Substitutions in a helical minibinder against a bacterial DUF2267 protein

The target was a bacterial DUF2267 domain-containing protein, and the binder was a 93-residue design with three helices.

Target sequence: MDKLTFIKHVMEHANIQDQQAAERGVQIVFSLLSYRLTEEEQSDVAAQLSPDLKRMWNNRVWAANFYRLSGRRLKYRHLIELMSLVDNEIKREGLPINAEAITKAVFHVLKEHISQGESNDIALMLPGEIRDFYKAA

Starting binder: QDDDDDVDALIAEFEALFAILEALDDIFDKEYEKFKDDPSEEHYEFLKQLFQQMIFIEEIMFDIFQEMRRENGDDDDDFDFFDFFERFFRRRR

Computed backbone of the complex, before any changes:
Amino acid sequence: MDKLTFIKHVMEHANIQDQQAAERGVQIVFSLLSYRLTEEEQSDVAAQLSPDLKRMWNNRVWAANFYRLSGRRLKYRHLIELMSLVDNEIKREGLPINAEAITKAVFHVLKEHISQGESNDIALMLPGEIRDFYKAA
Amino acid sequence: QDDDDDVDALIAEFEALFAILEALDDIFDKEYEKFKDDPSEEHYEFLKQLFQQMIFIEEIMFDIFQEMRRENGDDDDDFDFFDFFERFFRRRR
Repeated sequence: MDKLTFIKHVMEHANIQDQQAAERGVQIVFSLLSYRLTEEEQSDVAAQLSPDLKRMWNNRVWAANFYRLSGRRLKYRHLIELMSLVDNEIKREGLPINAEAITKAVFHVLKEHISQGESNDIALMLPGEIRDFYKAA
Repeated sequence: QDDDDDVDALIAEFEALFAILEALDDIFDKEYEKFKDDPSEEHYEFLKQLFQQMIFIEEIMFDIFQEMRRENGDDDDDFDFFDFFERFFRRRR
């Protein structure tokens, strides 16, 4: 699945009309999701993505870069924390999108794009509340 | 000297904010446990706002960290600041 198709599927599931906003929303969710994964799992997911999506997967939002540089891992454990981080980045960029909607849509479309085995590996890396949200997406 | 005093002031500000962040994290954990037992939209919004304040404090701490790097003339973020941050940003469980 190429980047444009991925973005359009996300737009459909999240009811987003602005393609640039959806692309930024995908970037935000990718960055926060990948931060919870080991480097091995990050590489395994990246290997299943088209070149354009791989670039988005490997880019980081400001918050994730800060925590990586400071040695402090991003410490979201609960769904409300993940939603607050997504919402904060959305507000930082002034995007007209809903944090829960974009997160759910990105998880859904990503699971359609990657193998079931890789999707299961991602789920195992997520804390219980977020794992449940990811599986139900 | 003057440069050392400036860096010491930045370290003091960073440490003060870290203590506040730790206190907010403790409050968040306690309030989250209450929310699990008695959820409401008002309690949810309180937790969300509290966590957003924690994010804001972390952003200020990062700005201070970058200022400390500039004051030391360090364009390589090797041992001094990395070790400093690890003392205050070790994983919390």

The site was largely helical. On the target it included the nonpolar W62, F66, L69 and L74, and a more polar stretch running from R77 through E81, S84 and N88 to R92. All structures here were computed, and the binding outcomes were predicted from them, not measured. Every substitution was made in the binder, and each mutant was built on and compared with the baseline, the best design up to that point.

The first mutant combined I55M and R90N. In helix 2, I55 had rested against target L85 and N88, while R90 in helix 3 had no lasting contact. The variant was predicted to bind worse and was dropped. It could not be placed reliably on the target. Flexible methionine may have fitted less well than branched isoleucine, but neither substitution was tested alone.

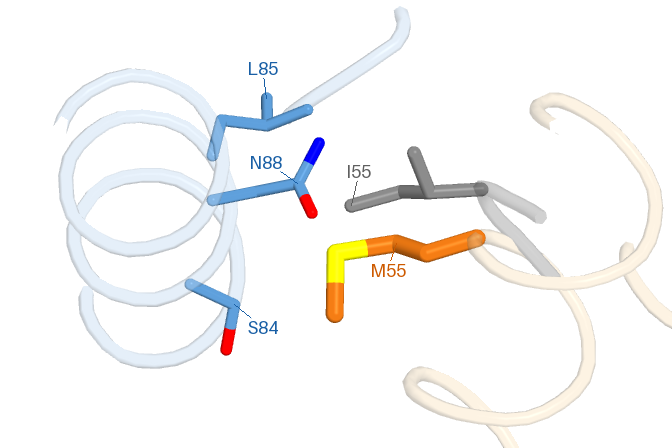
I55M beside target S84, L85 and N88, with the old side chain gray, the new one orange and target residues blue. Dashes in these pictures mark polar contacts in a single prediction; the text follows the consensus of the predictions, so the two can differ.

Next came F28N and F62V. F28 in helix 1 had lain against target E81, and F62 in helix 2 against target F66 and L69. The sequence containing both bound more loosely in the prediction, with no dependable binding position. Two aromatic rings had gone at once, and either loss could have mattered.

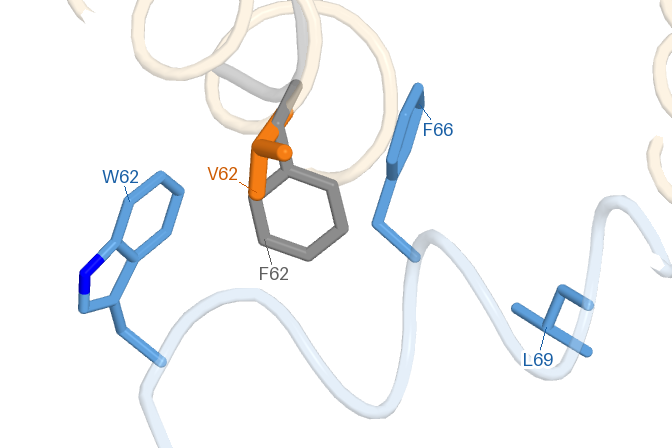
F62V with target W62, F66 and L69.

F62D replaced the ring beside target F66 and L69 with a small acid. There was reason to expect binding to be neither stronger nor weaker, and the baseline stayed. Aspartate still touched F66, though not L69. The ring therefore seemed dispensable here, which cast some suspicion on F28N in the previous pair.

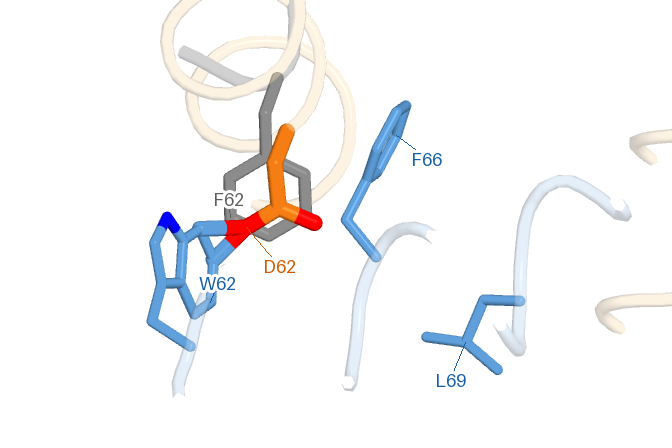
F62D with target W62, F66 and L69.

D25Q and F28I both altered helix 1, where D25 had grazed target R77 and F28 had covered target E81. Think of the pair as a predicted downgrade. The binder's placement became uncertain. Both mutants lacking F28 had fared poorly, suggesting that its flat ring was useful, although removing an acid near R77 may also have hurt.

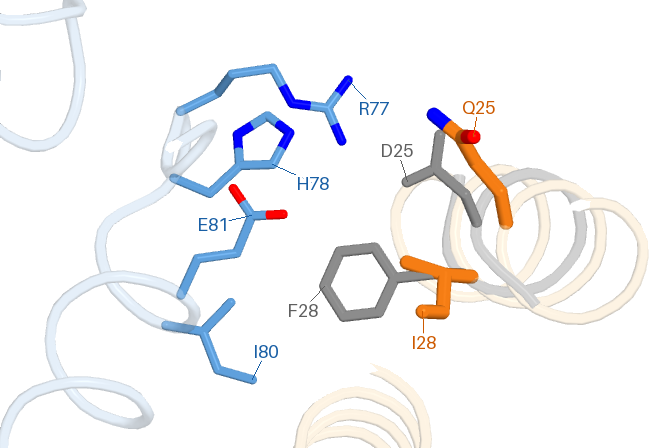
D25Q and F28I, laid onto the earlier pose, with target R77, H78, I80 and E81.

D29E lengthened an acid that had formed a salt bridge with target R77, and F89L shrank a helix 3 residue lying on target S70 and R72. When it came to this pair, predicted binding got better, and the mutant became the baseline. The binder shifted. E29 kept the bridge, lay along R77 and hydrogen-bonded to target H78, despite nearing the like-charged target E81, while L89 made no lasting contact. Glutamate's extra reach was a plausible reason, though its effect was not isolated.

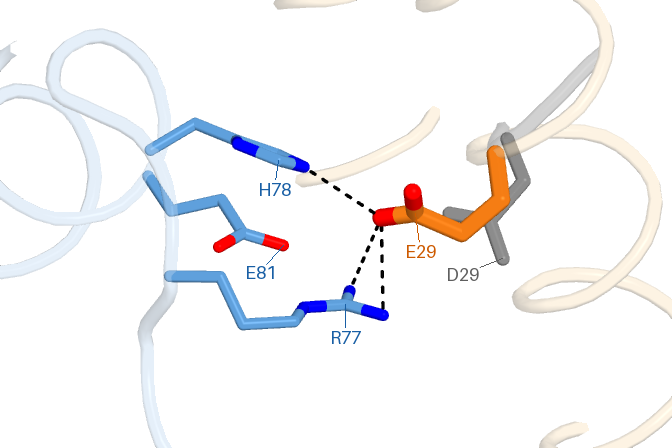
D29E with target R77, H78 and E81.

E29W and I55L followed. E29 had engaged target R77 and H78, and I55 now sat against target S84, L85 and N88. The variant was predicted to bind far worse, and no trustworthy arrangement emerged. Bulky, neutral tryptophan could not form a salt bridge, and leucine's different branching may have added to the damage.

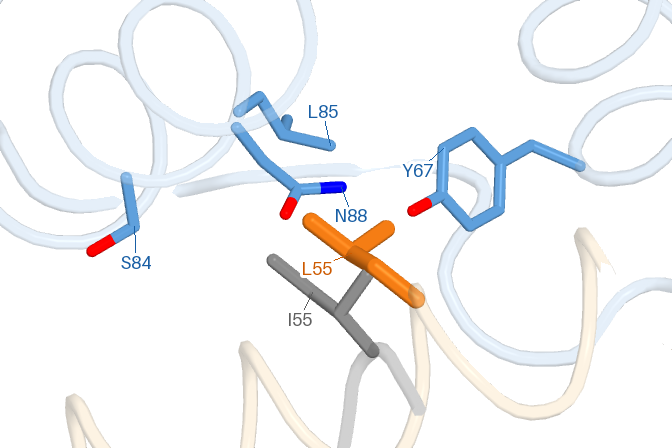
I55L with target Y67, S84, L85 and N88.

I55V shortened that same isoleucine, and F62N replaced a ring now touching target W62 and F66. The sequence containing them was expected to bind more loosely. The binder moved, leaving V55 only brushing target L85 and N88, and N62 only brushing F66 and L69. Since position 62 had earlier tolerated aspartate, reduced packing at 55 seemed the likelier cause.

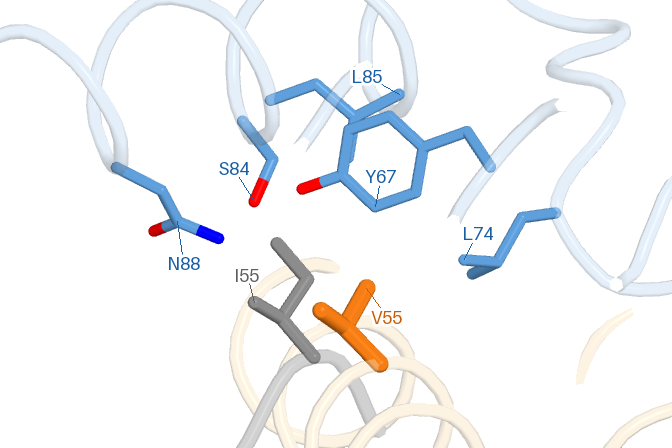
I55V with target Y67, L74, S84, L85 and N88.

E59D was paired with F82L. In helix 2, E59 had touched target W62, hydrogen-bonded to N88 and formed a salt bridge with R92; in helix 3, F82 had leaned on target R68 and L69. There was reason to expect little change in binding, so neither was kept. D59 retained the bridge and L82 still met L69, which perhaps sufficed.

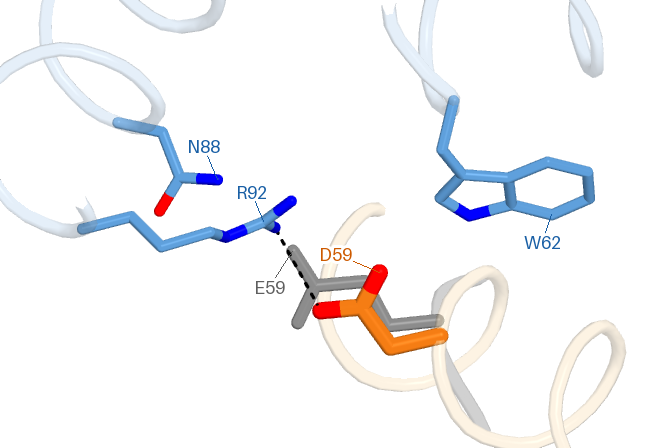
E59D with target W62, N88 and R92.

L47Y and Q52R enlarged helix 2 residues that had only skimmed the target, L47 at I80 and Q52 at S84 and N88. Think of them as a large predicted downgrade. The complex could not be modelled with confidence. Crowding was one possibility, since light contact need not mean spare room.

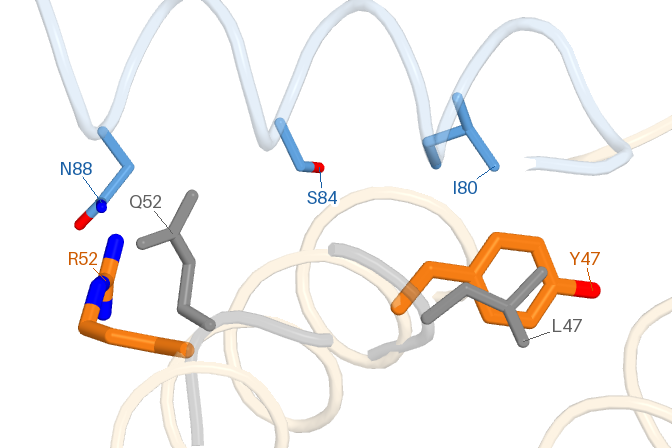
L47Y and Q52R with target I80, S84 and N88.

F81H changed a helix 3 ring that had rested on target L69 and S70. Here, predicted binding stayed about where it was, as did the baseline. The more polar histidine hardly reached L69, suggesting that this packing contributed little.

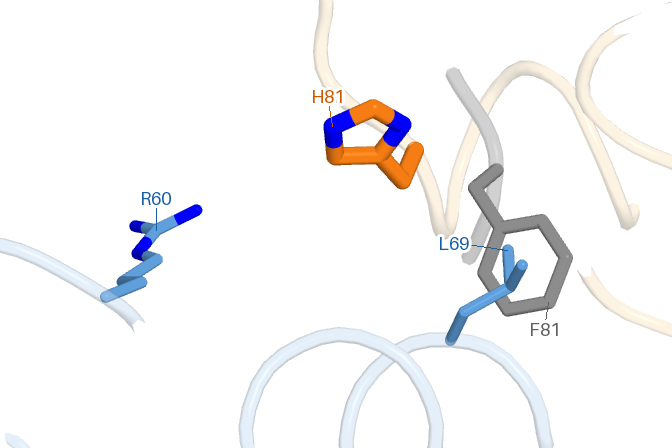
F81H with target R60 and L69, the old binder laid onto the new pose.

E86R reversed a charge in helix 3, at a position without lasting target contact. The variant was predicted to bind about equally and was not kept. Arginine found no partner either, which probably explained the indifference.

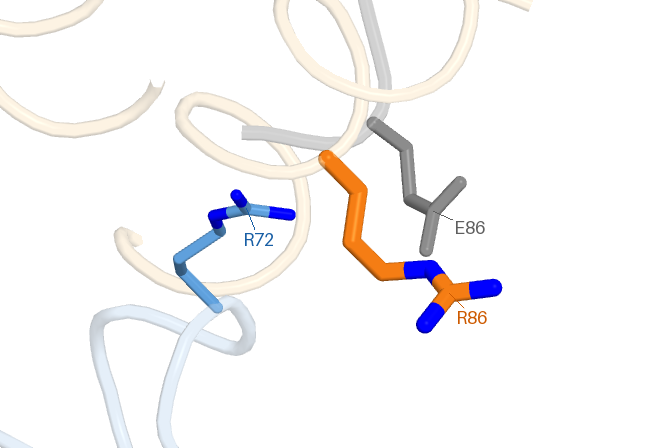
E86R with target R72.

D25E and Q52Y came next. In this baseline D25 had formed a salt bridge with target R77, near target E81, and Q52 had skimmed target S84 and N88. The sequence containing both bound more loosely in the model. E25 lay against target R73, giving up the bridge. Y52 touched S84 and hydrogen-bonded to target D87, but binder I55 lost S84 and binder E59 lost its bond to N88. The new contacts apparently did not repay those displaced.

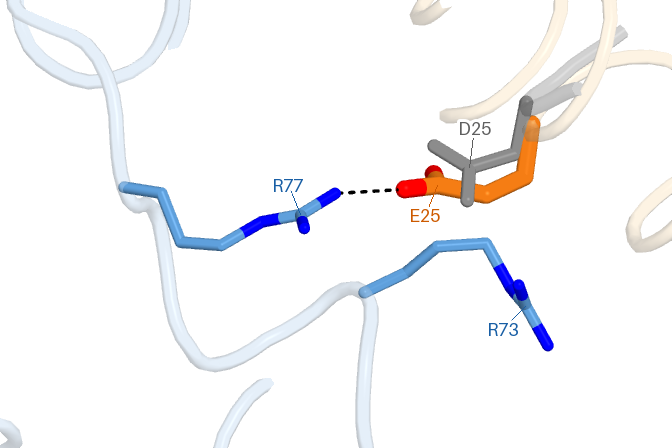
D25E with target R73 and R77.

R69K exchanged one positive side chain for another in helix 2, with no lasting target contact to lose. There was reason to expect stronger binding, and this mutant became the baseline. K69 also stayed clear of the target. Elsewhere, binder Y32 regained target I80, and target L69 met binder F62 in place of F82. These indirect changes did not clearly explain the gain.

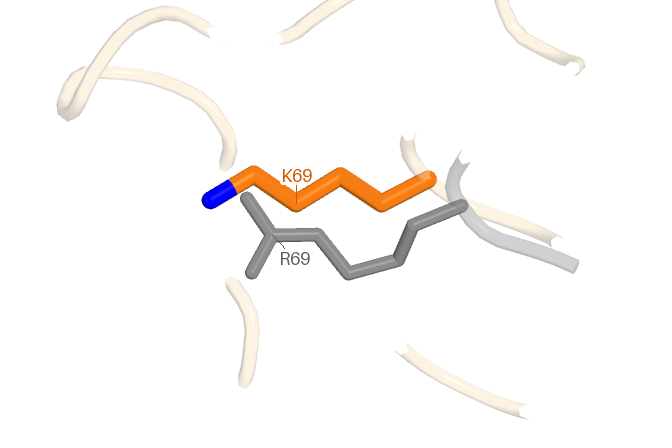
R69K, with no target residue close enough to be drawn.

L21W and E58W introduced large rings. L21 in helix 1 had touched target L74, and E58 in helix 2 had touched target W62 and F66. Think of the pair as neutral for predicted binding; it was not carried forward. W21 kept L74 and W58 kept only F66, while binder M61 lost F66. The added bulk seemed to buy no new packing.

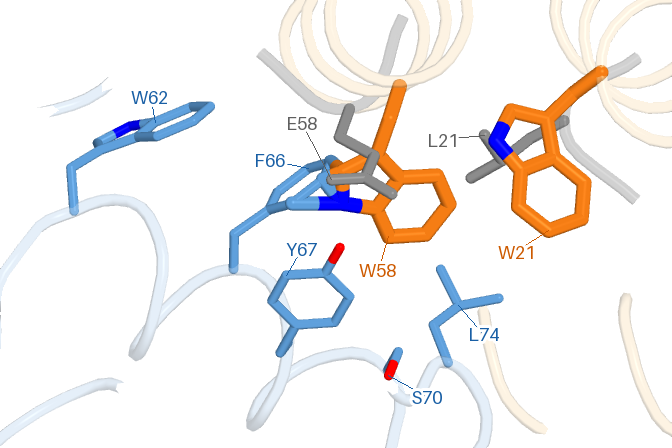
E58W and L21W with target W62, F66, Y67, S70 and L74.

F81S and L89M altered helix 3, where F81 had rested on target L69 and L89 had grazed target R73. When it came to these, predicted binding held roughly steady, and the baseline remained. Neither new residue kept a lasting contact, again suggesting that both positions were peripheral.

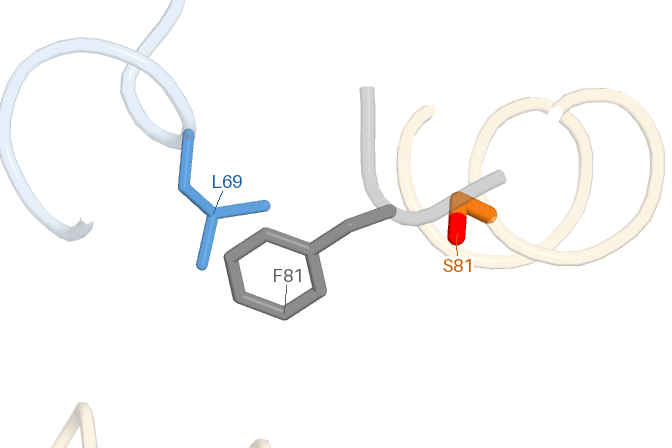
F81S with target L69.

E59N removed the acid that had bridged to target R92 and touched W62, while F82L changed a ring now just brushing target R68 and G71. The variant was predicted to bind worse. The binder shifted, with N59 hydrogen-bonding to target N88 and R92, and L82 meeting target L69. Because F82L had earlier appeared in a neutral pair, the lost charge was a reasonable suspect.

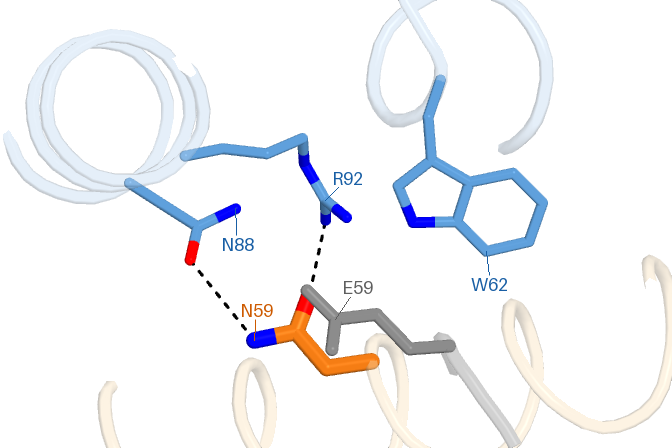
E59N with target W62, N88 and R92.

E59D was then tried alone, shortening the acid beside target W62 and R92. The sequence containing it was expected to bind more loosely. D59 preserved the salt bridge but left W62, and binder F62 lost target L69. Charge alone was apparently not enough on this baseline, which also weakened the explanation offered for E59N.

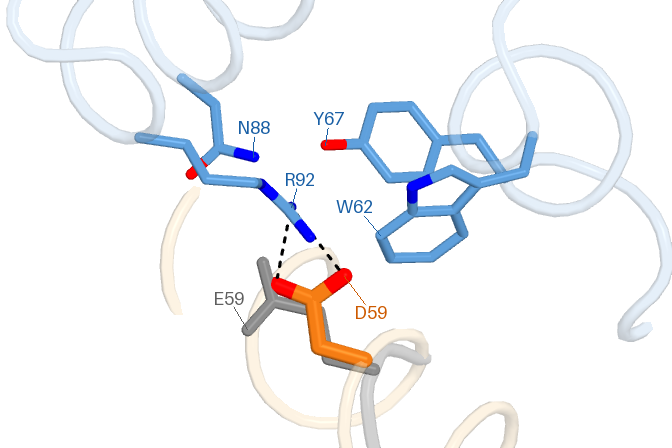
E59D with target W62, Y67, N88 and R92.

L21Y was combined with E59D, changing the leucine on target L74 and the glutamate at target W62 and R92. There was reason to expect stronger binding, and the pair entered the baseline. Y21 spanned target F66 and L74, while D59 kept R92 and hydrogen-bonded to N88. The binder shifted, bringing its F14 onto target W62 and L69 and its F18 onto F66. Since E59D alone had been unfavorable, L21Y made the difference, probably by helping helix 1 settle onto the nonpolar patch.

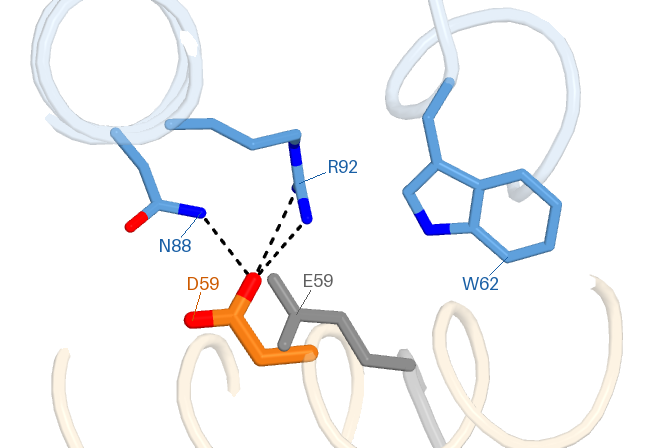
E59D with target W62, N88 and R92.

F82D was paired with R93Q. F82 had lain across target N65, R68 and L69, and the terminal R93 had hydrogen-bonded to the backbone of target L69, near the like-charged R73. Think of this pair as a large predicted downgrade. D82 formed a salt bridge with R68 and still touched L69, but Q93 lost hold of the target and binder E86 left L69. An exposed salt bridge probably could not replace the ring and the backbone bond, though their shares were unresolved.

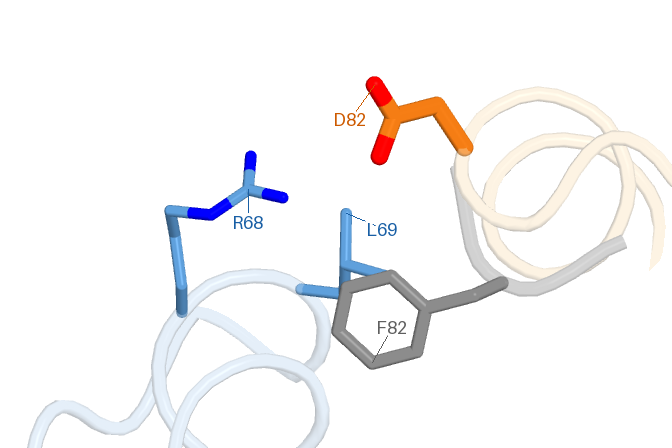
F82D with target R68 and L69, the old binder laid onto the new pose.

The best design overall carried L21Y, D29E, E59D, R69K and F89L. It was predicted to bind far better than the start, with a confidently modelled interface.

Final binder: QDDDDDVDALIAEFEALFAIYEALDDIFEKEYEKFKDDPSEEHYEFLKQLFQQMIFIEDIMFDIFQEMKRENGDDDDDFDFFDFFERFLRRRR

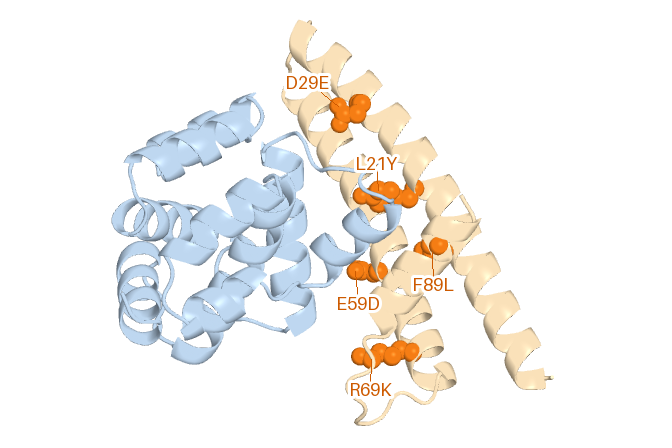
The final complex, with the target pale blue, the binder pale orange and side chains differing from the start as orange spheres.

For this target, the predictions favored aromatic cover over W62, F66, L69 and L74, supplied by binder F14, F18 and Y21, with F82 alongside. They also favored acids facing the target's arginines: glutamate at binder position 29 for R77 and H78, and an acid at 59 for R92, where aspartate accompanied a gain only with Y21. Near target E81, S84 and N88, binder F28 and I55 appeared worth keeping, although the evidence came from paired substitutions. Binder positions 62, 81 and 86 were more forgiving where tested singly.

The predictions argued against tryptophan at binder position 29, added bulk at 47 and 52, changes to D25, and removing F82 and R93 together, again on evidence from pairs. Overall, they favored well-fitted nonpolar packing flanked by acids of suitable reach.